Changing a minibinder against the bacterial protein HU

The starting design is a 93-residue minibinder that rests its first and third helices against the bacterial DNA-binding protein HU.

Target sequence: MPVGKAELEQQVADDANLNKAQAKKAVDAVFRCITDTLRSGEKVNITGFGSFGVTETAARQGRNPRTNEPLNIPAGKRPSFKAGSQLKSAVGAAGNKA

Starting design: PSIAILILSLLISLLREELERRNFSDDERRLVERLIRNIRRVIAFARREGVKKAADHLIDQIEKGMTLYTDIMINGKPAAENPPYNYEDFHDQ

Folding the sequences together gives this model.
Amino acid sequence: MPVGKAELEQQVADDANLNKAQAKKAVDAVFRCITDTLRSGEKVNITGFGSFGVTETAARQGRNPRTNEPLNIPAGKRPSFKAGSQLKSAVGAAGNKA
Amino acid sequence: PSIAILILSLLISLLREELERRNFSDDERRLVERLIRNIRRVIAFARREGVKKAADHLIDQIEKGMTLYTDIMINGKPAAENPPYNYEDFHDQ
């Protein structure tokens, strides 16, 4: 059974010595703060976990890097998340590295 | 090693909330639902075969799921053209 948001909040409550209502507020606030920061054009780097970025892009023609098909890319904001090496190691995603 | 499953389960919950809250087009809705399905399939694969075996898939889904969620929160909808999170369905082996 997948671990839902409520189970994450309970684990945060246990680990941080918070009650469940406080943990819910903290988890919600983390995501709100990340999105607000990205919306302002700033990056969020969480050392060891990963980084959130946003790039403003001009309209242009490009290619889908997975399919190599041409596409038109409108001007806009392009967010991304990249997992850090410590998160990958914690999961065991070191297929190439230990 | 359950941290990836924890993150992915959080992403499913967040994406489901946005599916309910927002008025997505049929194409946008199908894209979000496809990613949720892929996440569930990778979690199921990890439970059967072990987290270490699934680790690269789990990380890939985290990156795609976080990117989709951030797209929705910043832009109100998934990207219209060739988003990195709209690719082949995961099929467990």

The binder's first helix lies near the target's N-terminus, against K5, L8 and F31. Its third helix runs from target V91, along the strand holding P79 to A83, toward L38 and R39. All structures and outcomes here are computed, with designs compared by a score rather than by experiment. Each step changes the binder, beginning from the running best.

1. What follows from changing L to F at position 10? Prediction: The design is predicted to bind better and becomes the running best. In the first helix, the leucine touches target K5, L8 and F31. Phenylalanine keeps all three and adds target V27, although binder L14 loses touch with target F31. The larger ring probably fills this mostly nonpolar space between target helices more completely.

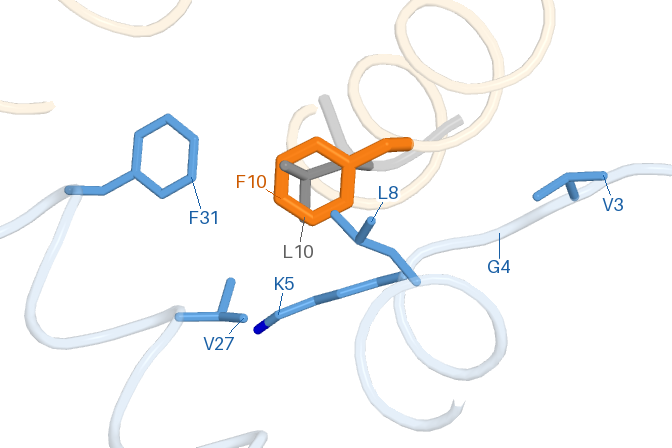
L to F at position 10, with the old side chain gray, the new one orange, and target residues including K5, L8, V27 and F31 blue. These views use one predicted model apiece and draw its polar contacts as dashes; the discussion ignores those that don't recur across predictions.

2. How do D to W at position 27 and I to Y at position 59 fare together? Prediction: The pair is far inferior by the score and is dropped. Binder D27, in the second helix, has no consistent partner, while I59, in the third, nestles among target A83, L87, K88 and V91. The variant cannot be placed reliably on the target. Tyrosine may be too bulky and polar for that niche, but neither change is tested alone.

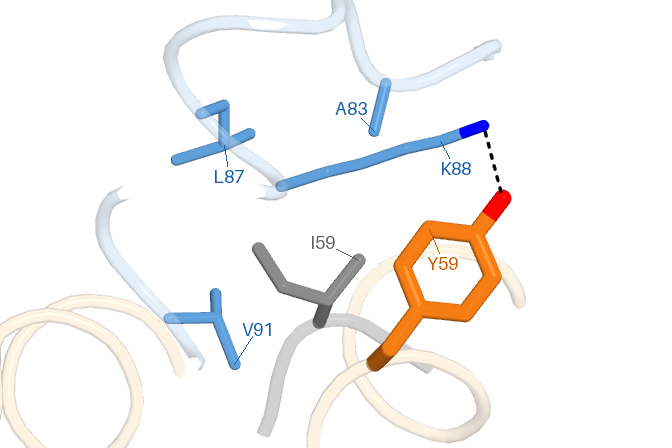
I to Y at position 59, with target A83, L87, K88 and V91.

3. What does V to N at position 51 do? Prediction: This variant is predicted to bind much worse, so valine stays. The valine, in the third helix, leans on target V91; with asparagine, the binder's placement becomes uncertain. A polar amide may be a poor partner for that hydrocarbon side chain, or may unsettle the helix.

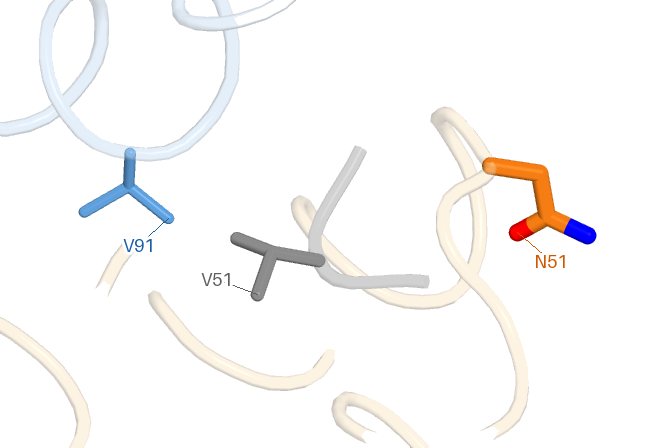
V to N at position 51, overlaid on the earlier pose beside target V91.

4. What about I to M at position 74? Prediction: The two designs are about level by the score, and isoleucine is retained. Late in the third helix, it touches target L38 and P79. Methionine keeps both and extends to target R39 and K77. Either nonpolar side chain seems to serve, and reaching more neighbours brings no evident benefit.

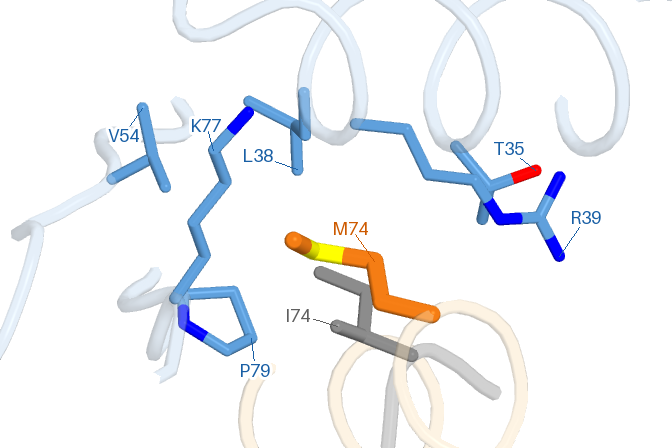
I to M at position 74, with target L38, R39, K77 and P79.

5. How does the design respond to L to A at position 6? Prediction: It is predicted to bind worse, and the change is discarded. This first-helix leucine only grazes target L8 and Q11, whereas alanine sits against target V3. Such light contacts do not readily explain the loss.

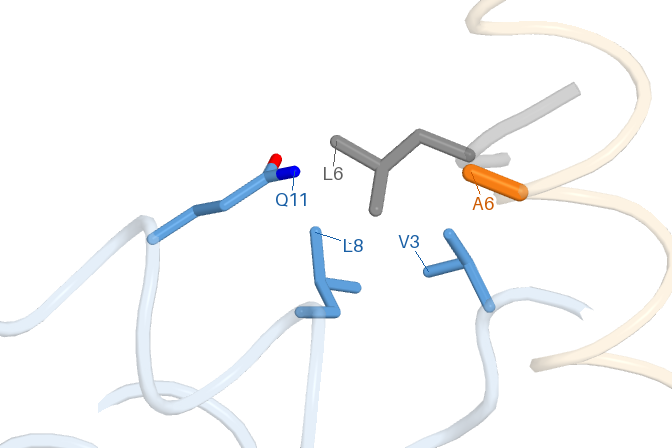
L to A at position 6, with target V3, L8 and Q11.

6. What happens with E to M at position 63? Prediction: Methionine is far inferior by the score, so glutamate remains. From the third helix, glutamate lies along target F81, K82 and A83 and hydrogen-bonds to the A83 backbone. No dependable arrangement emerges for the variant. Methionine has similar reach but no carboxylate, suggesting that length alone is not enough beside this strand.

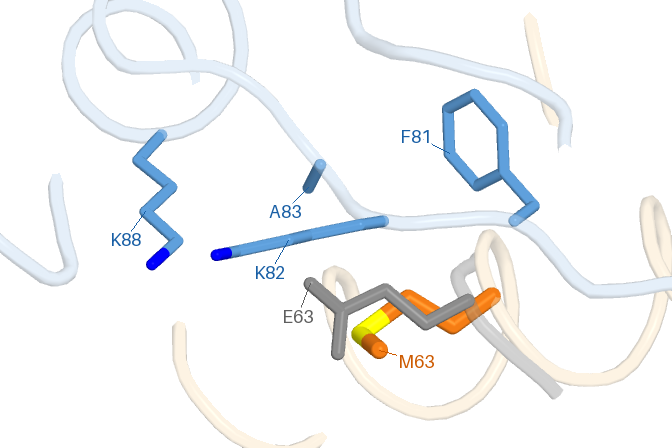
E to M at position 63, with target F81, K82, A83 and K88.

7. And E to N at position 63? Prediction: The variant is predicted to bind much worse and is set aside. Asparagine still hydrogen-bonds to the backbone of target A83, but gives up glutamate's packing along target F81, K82 and A83. The bond alone appears insufficient; glutamate's length, its charge or both probably matter too.

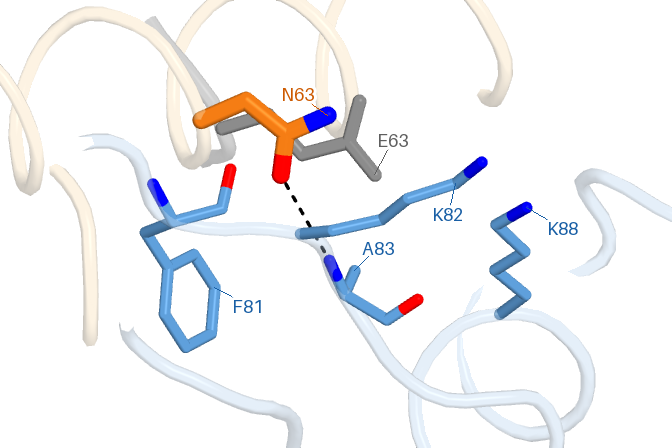
E to N at position 63, beside target F81, K82, A83 and K88.

8. What comes of N to V at position 75? Prediction: By the score, valine is far inferior, and asparagine is kept. Near the end of the third helix, asparagine hydrogen-bonds to the backbone of target K77. Valine's side chain cannot make that bond and finds no lasting contact instead. The amide probably pins this end of the helix to the target strand.

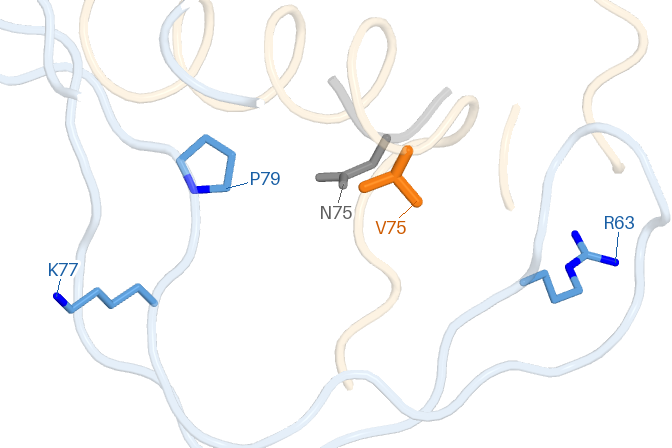
N to V at position 75, with target R63, K77 and P79.

9. How does T to F at position 70 compare? Prediction: The design is predicted to bind far better and takes over as the running best. In the third helix, threonine touches only target P79. Phenylalanine also reaches target F31, I34, T35 and L38 on a helix and F52 on a strand. Binder L14 and M66 gain contact with target F31, while binder M73 leaves target T35. The ring appears to fill a hydrophobic pocket that the small, polar threonine leaves mostly empty.

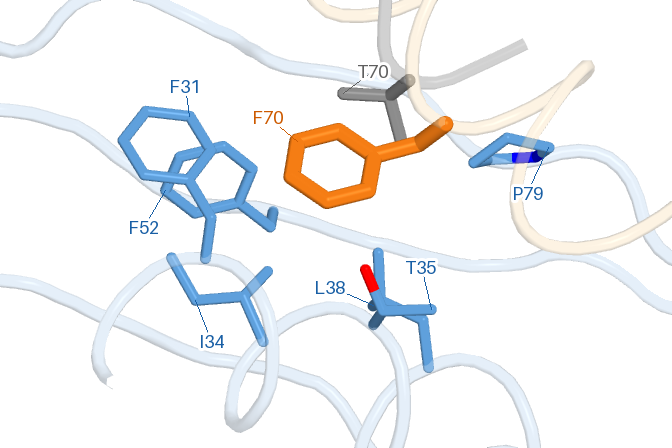
T to F at position 70, with target F31, I34, T35, L38, F52 and P79.

10. What is the effect of T to Q at position 67? Prediction: The variant is predicted to bind about as well, leaving the running best unchanged. This third-helix threonine rests on target S80 and hydrogen-bonds to the F81 backbone. Glutamine bonds to the backbone of target P79 instead, and binder M66 loses target F31. One bond to the strand may simply substitute for another.

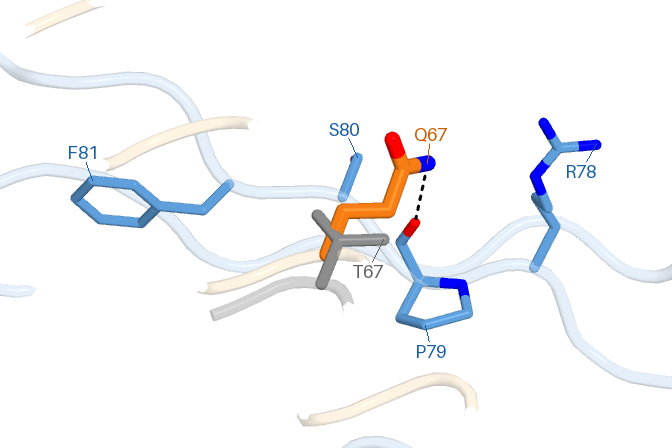
T to Q at position 67, with target R78, P79, S80 and F81.

11. What do A to F at position 80 and P to E at position 84 do together? Prediction: The pair is superior by the score, and both enter the running best. They lie in the loop after the third helix, where alanine just brushes target R78 and proline has no regular partner. Phenylalanine now meets target N64, P65 and L71, and glutamate forms a salt bridge with target R78. Binder D27 gains a hydrogen bond to target N64 and a salt bridge to R66. Against this, binder R30 approaches the like-charged target R66, and binder E81 loses its bridge to target R60. Broader contact with this basic region may explain the gain, but neither change can take sole credit.

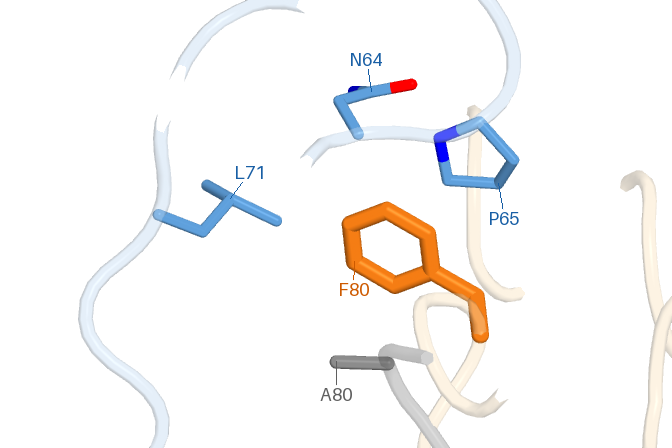
A to F at position 80, with target N64, P65 and L71.

12. What follows from F to I at position 80? Prediction: The score hardly separates them, and phenylalanine stays. Isoleucine keeps target L71 but loses N64 and P65. Binder E81 also leaves target L71, and the salt bridge from binder E84 to target R78 disappears. Neither the ring nor that bridge therefore seems essential.

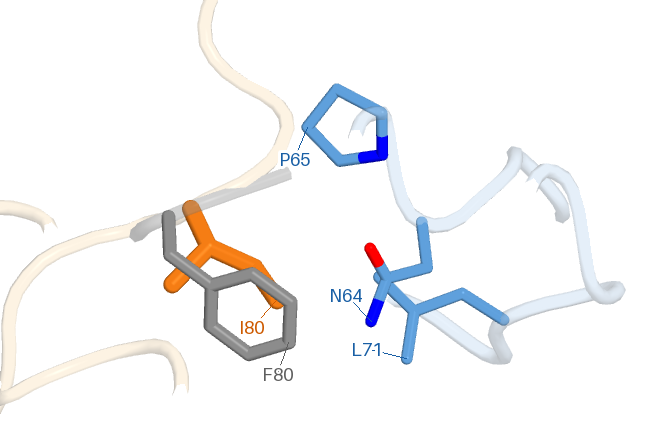
F to I at position 80, beside target N64, P65 and L71.

13. How does L to F at position 6 fare? Prediction: It is predicted to bind worse, so leucine is retained. In the running best, leucine now touches target E7. Phenylalanine meets target V3 and L8 instead; binder S9 gains target V3, and binder E81 loses target L71. Since alanine also does worse, an intermediate size may suit this position, though the contacts do not show why.

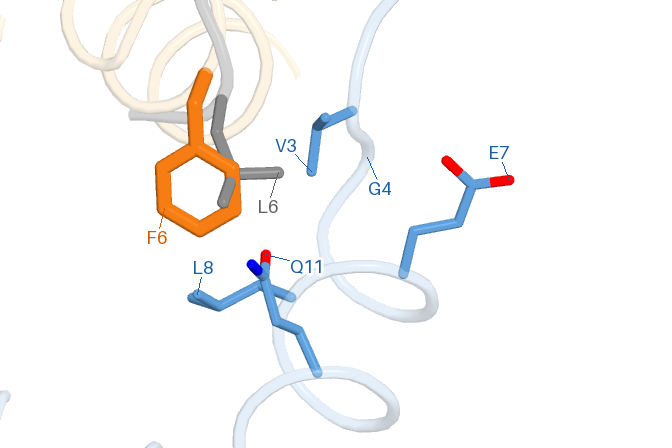
L to F at position 6, with target V3, E7, L8 and Q11.

14. What about E to W at position 63? Prediction: Tryptophan is far inferior by the score and is not adopted. By now glutamate has a salt bridge to target K82 alongside its packing and its bond to the A83 backbone. Tryptophan keeps only the contact with target F81. Binder L14, D27 and T67 also lose interactions with target K5, R66 and S80, respectively. Taken with methionine and asparagine, this suggests the site needs reach and an acidic tip together.

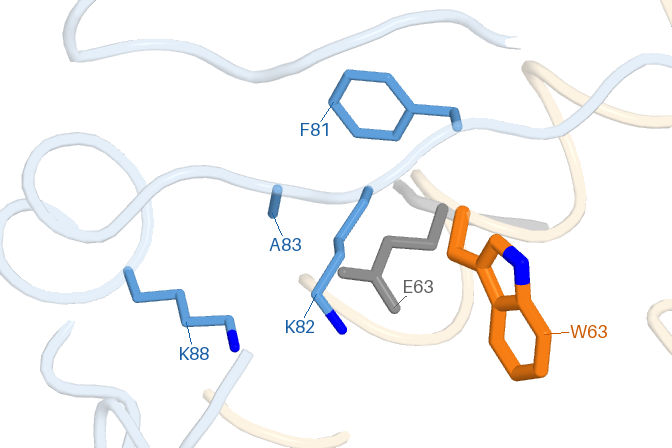
E to W at position 63, with target F81, K82, A83 and K88.

15. What does M to F at position 73 do? Prediction: The design is predicted to bind worse, and methionine remains. At this third-helix position, both residues hydrogen-bond to target R39 through their own backbone, and the ring adds no packing. Binder E84 loses its salt bridge to target R78, but step 12 tolerates that loss, so the cause is unclear.

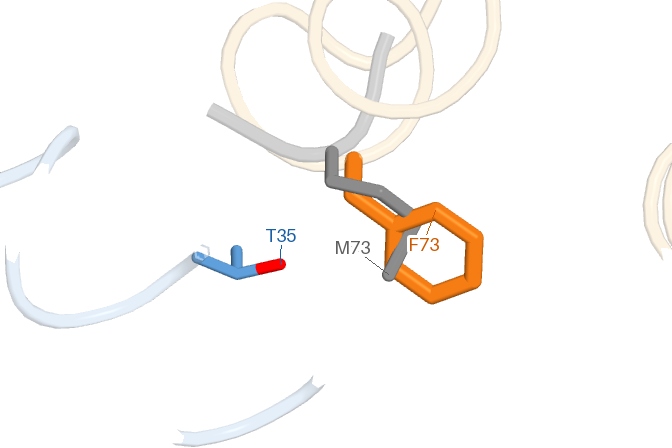
M to F at position 73, beside target T35.

16. What happens with F to L at position 70? Prediction: Leucine is inferior by the score, so phenylalanine is kept. Leucine holds target L38, F52 and P79 but no longer reaches F31, I34 or T35. Binder I74 gains target K77, while binder L14, R30 and M66 lose packing against target F31, R66 and F49, respectively. As with threonine, the smaller side chain probably underfills the pocket, even though this one is nonpolar.

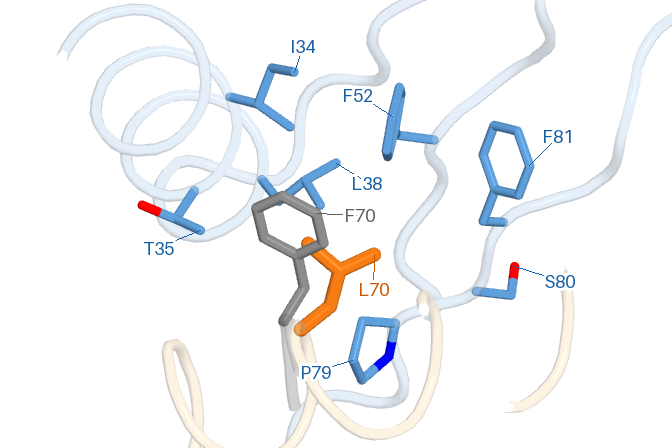
F to L at position 70, with target I34, T35, L38, F52 and P79.

The overall best design comes from step 11 and is predicted to bind far better than the start. It carries L to F at position 10, T to F at position 70, A to F at position 80 and P to E at position 84.

Final design: PSIAILILSFLISLLREELERRNFSDDERRLVERLIRNIRRVIAFARREGVKKAADHLIDQIEKGMTLYFDIMINGKPAFENPEYNYEDFHDQ

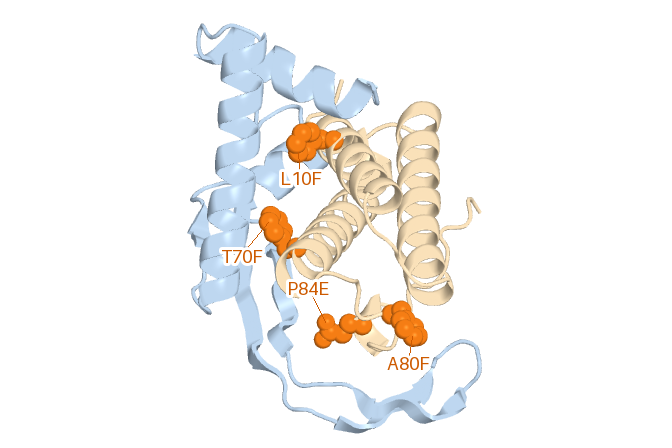
The whole final complex, with the target pale blue, the binder pale orange and the side chains that differ from the start as orange spheres.

For this target, the predictions favor filling the hydrophobic surface around its F31, with phenylalanine at binder position 10 and especially at 70. They also favor polar side chains that hold the target's strand backbone: glutamate at 63 and asparagine at 75, with either threonine or glutamine at 67. Valine is preferred to asparagine at 51, isoleucine is the cautious choice at 59, and isoleucine or methionine serves at 74. In the loop, a sizeable nonpolar residue at 80 paired with glutamate at 84 is favored, though their separate contributions are unresolved.

The predictions argue against methionine, asparagine or tryptophan at 63, removing the amide at 75, shrinking the residue at 70, and replacing leucine with alanine at 6. Aromatic rings are favored where there appears to be nonpolar space to fill, and disfavored at positions 6 and 73.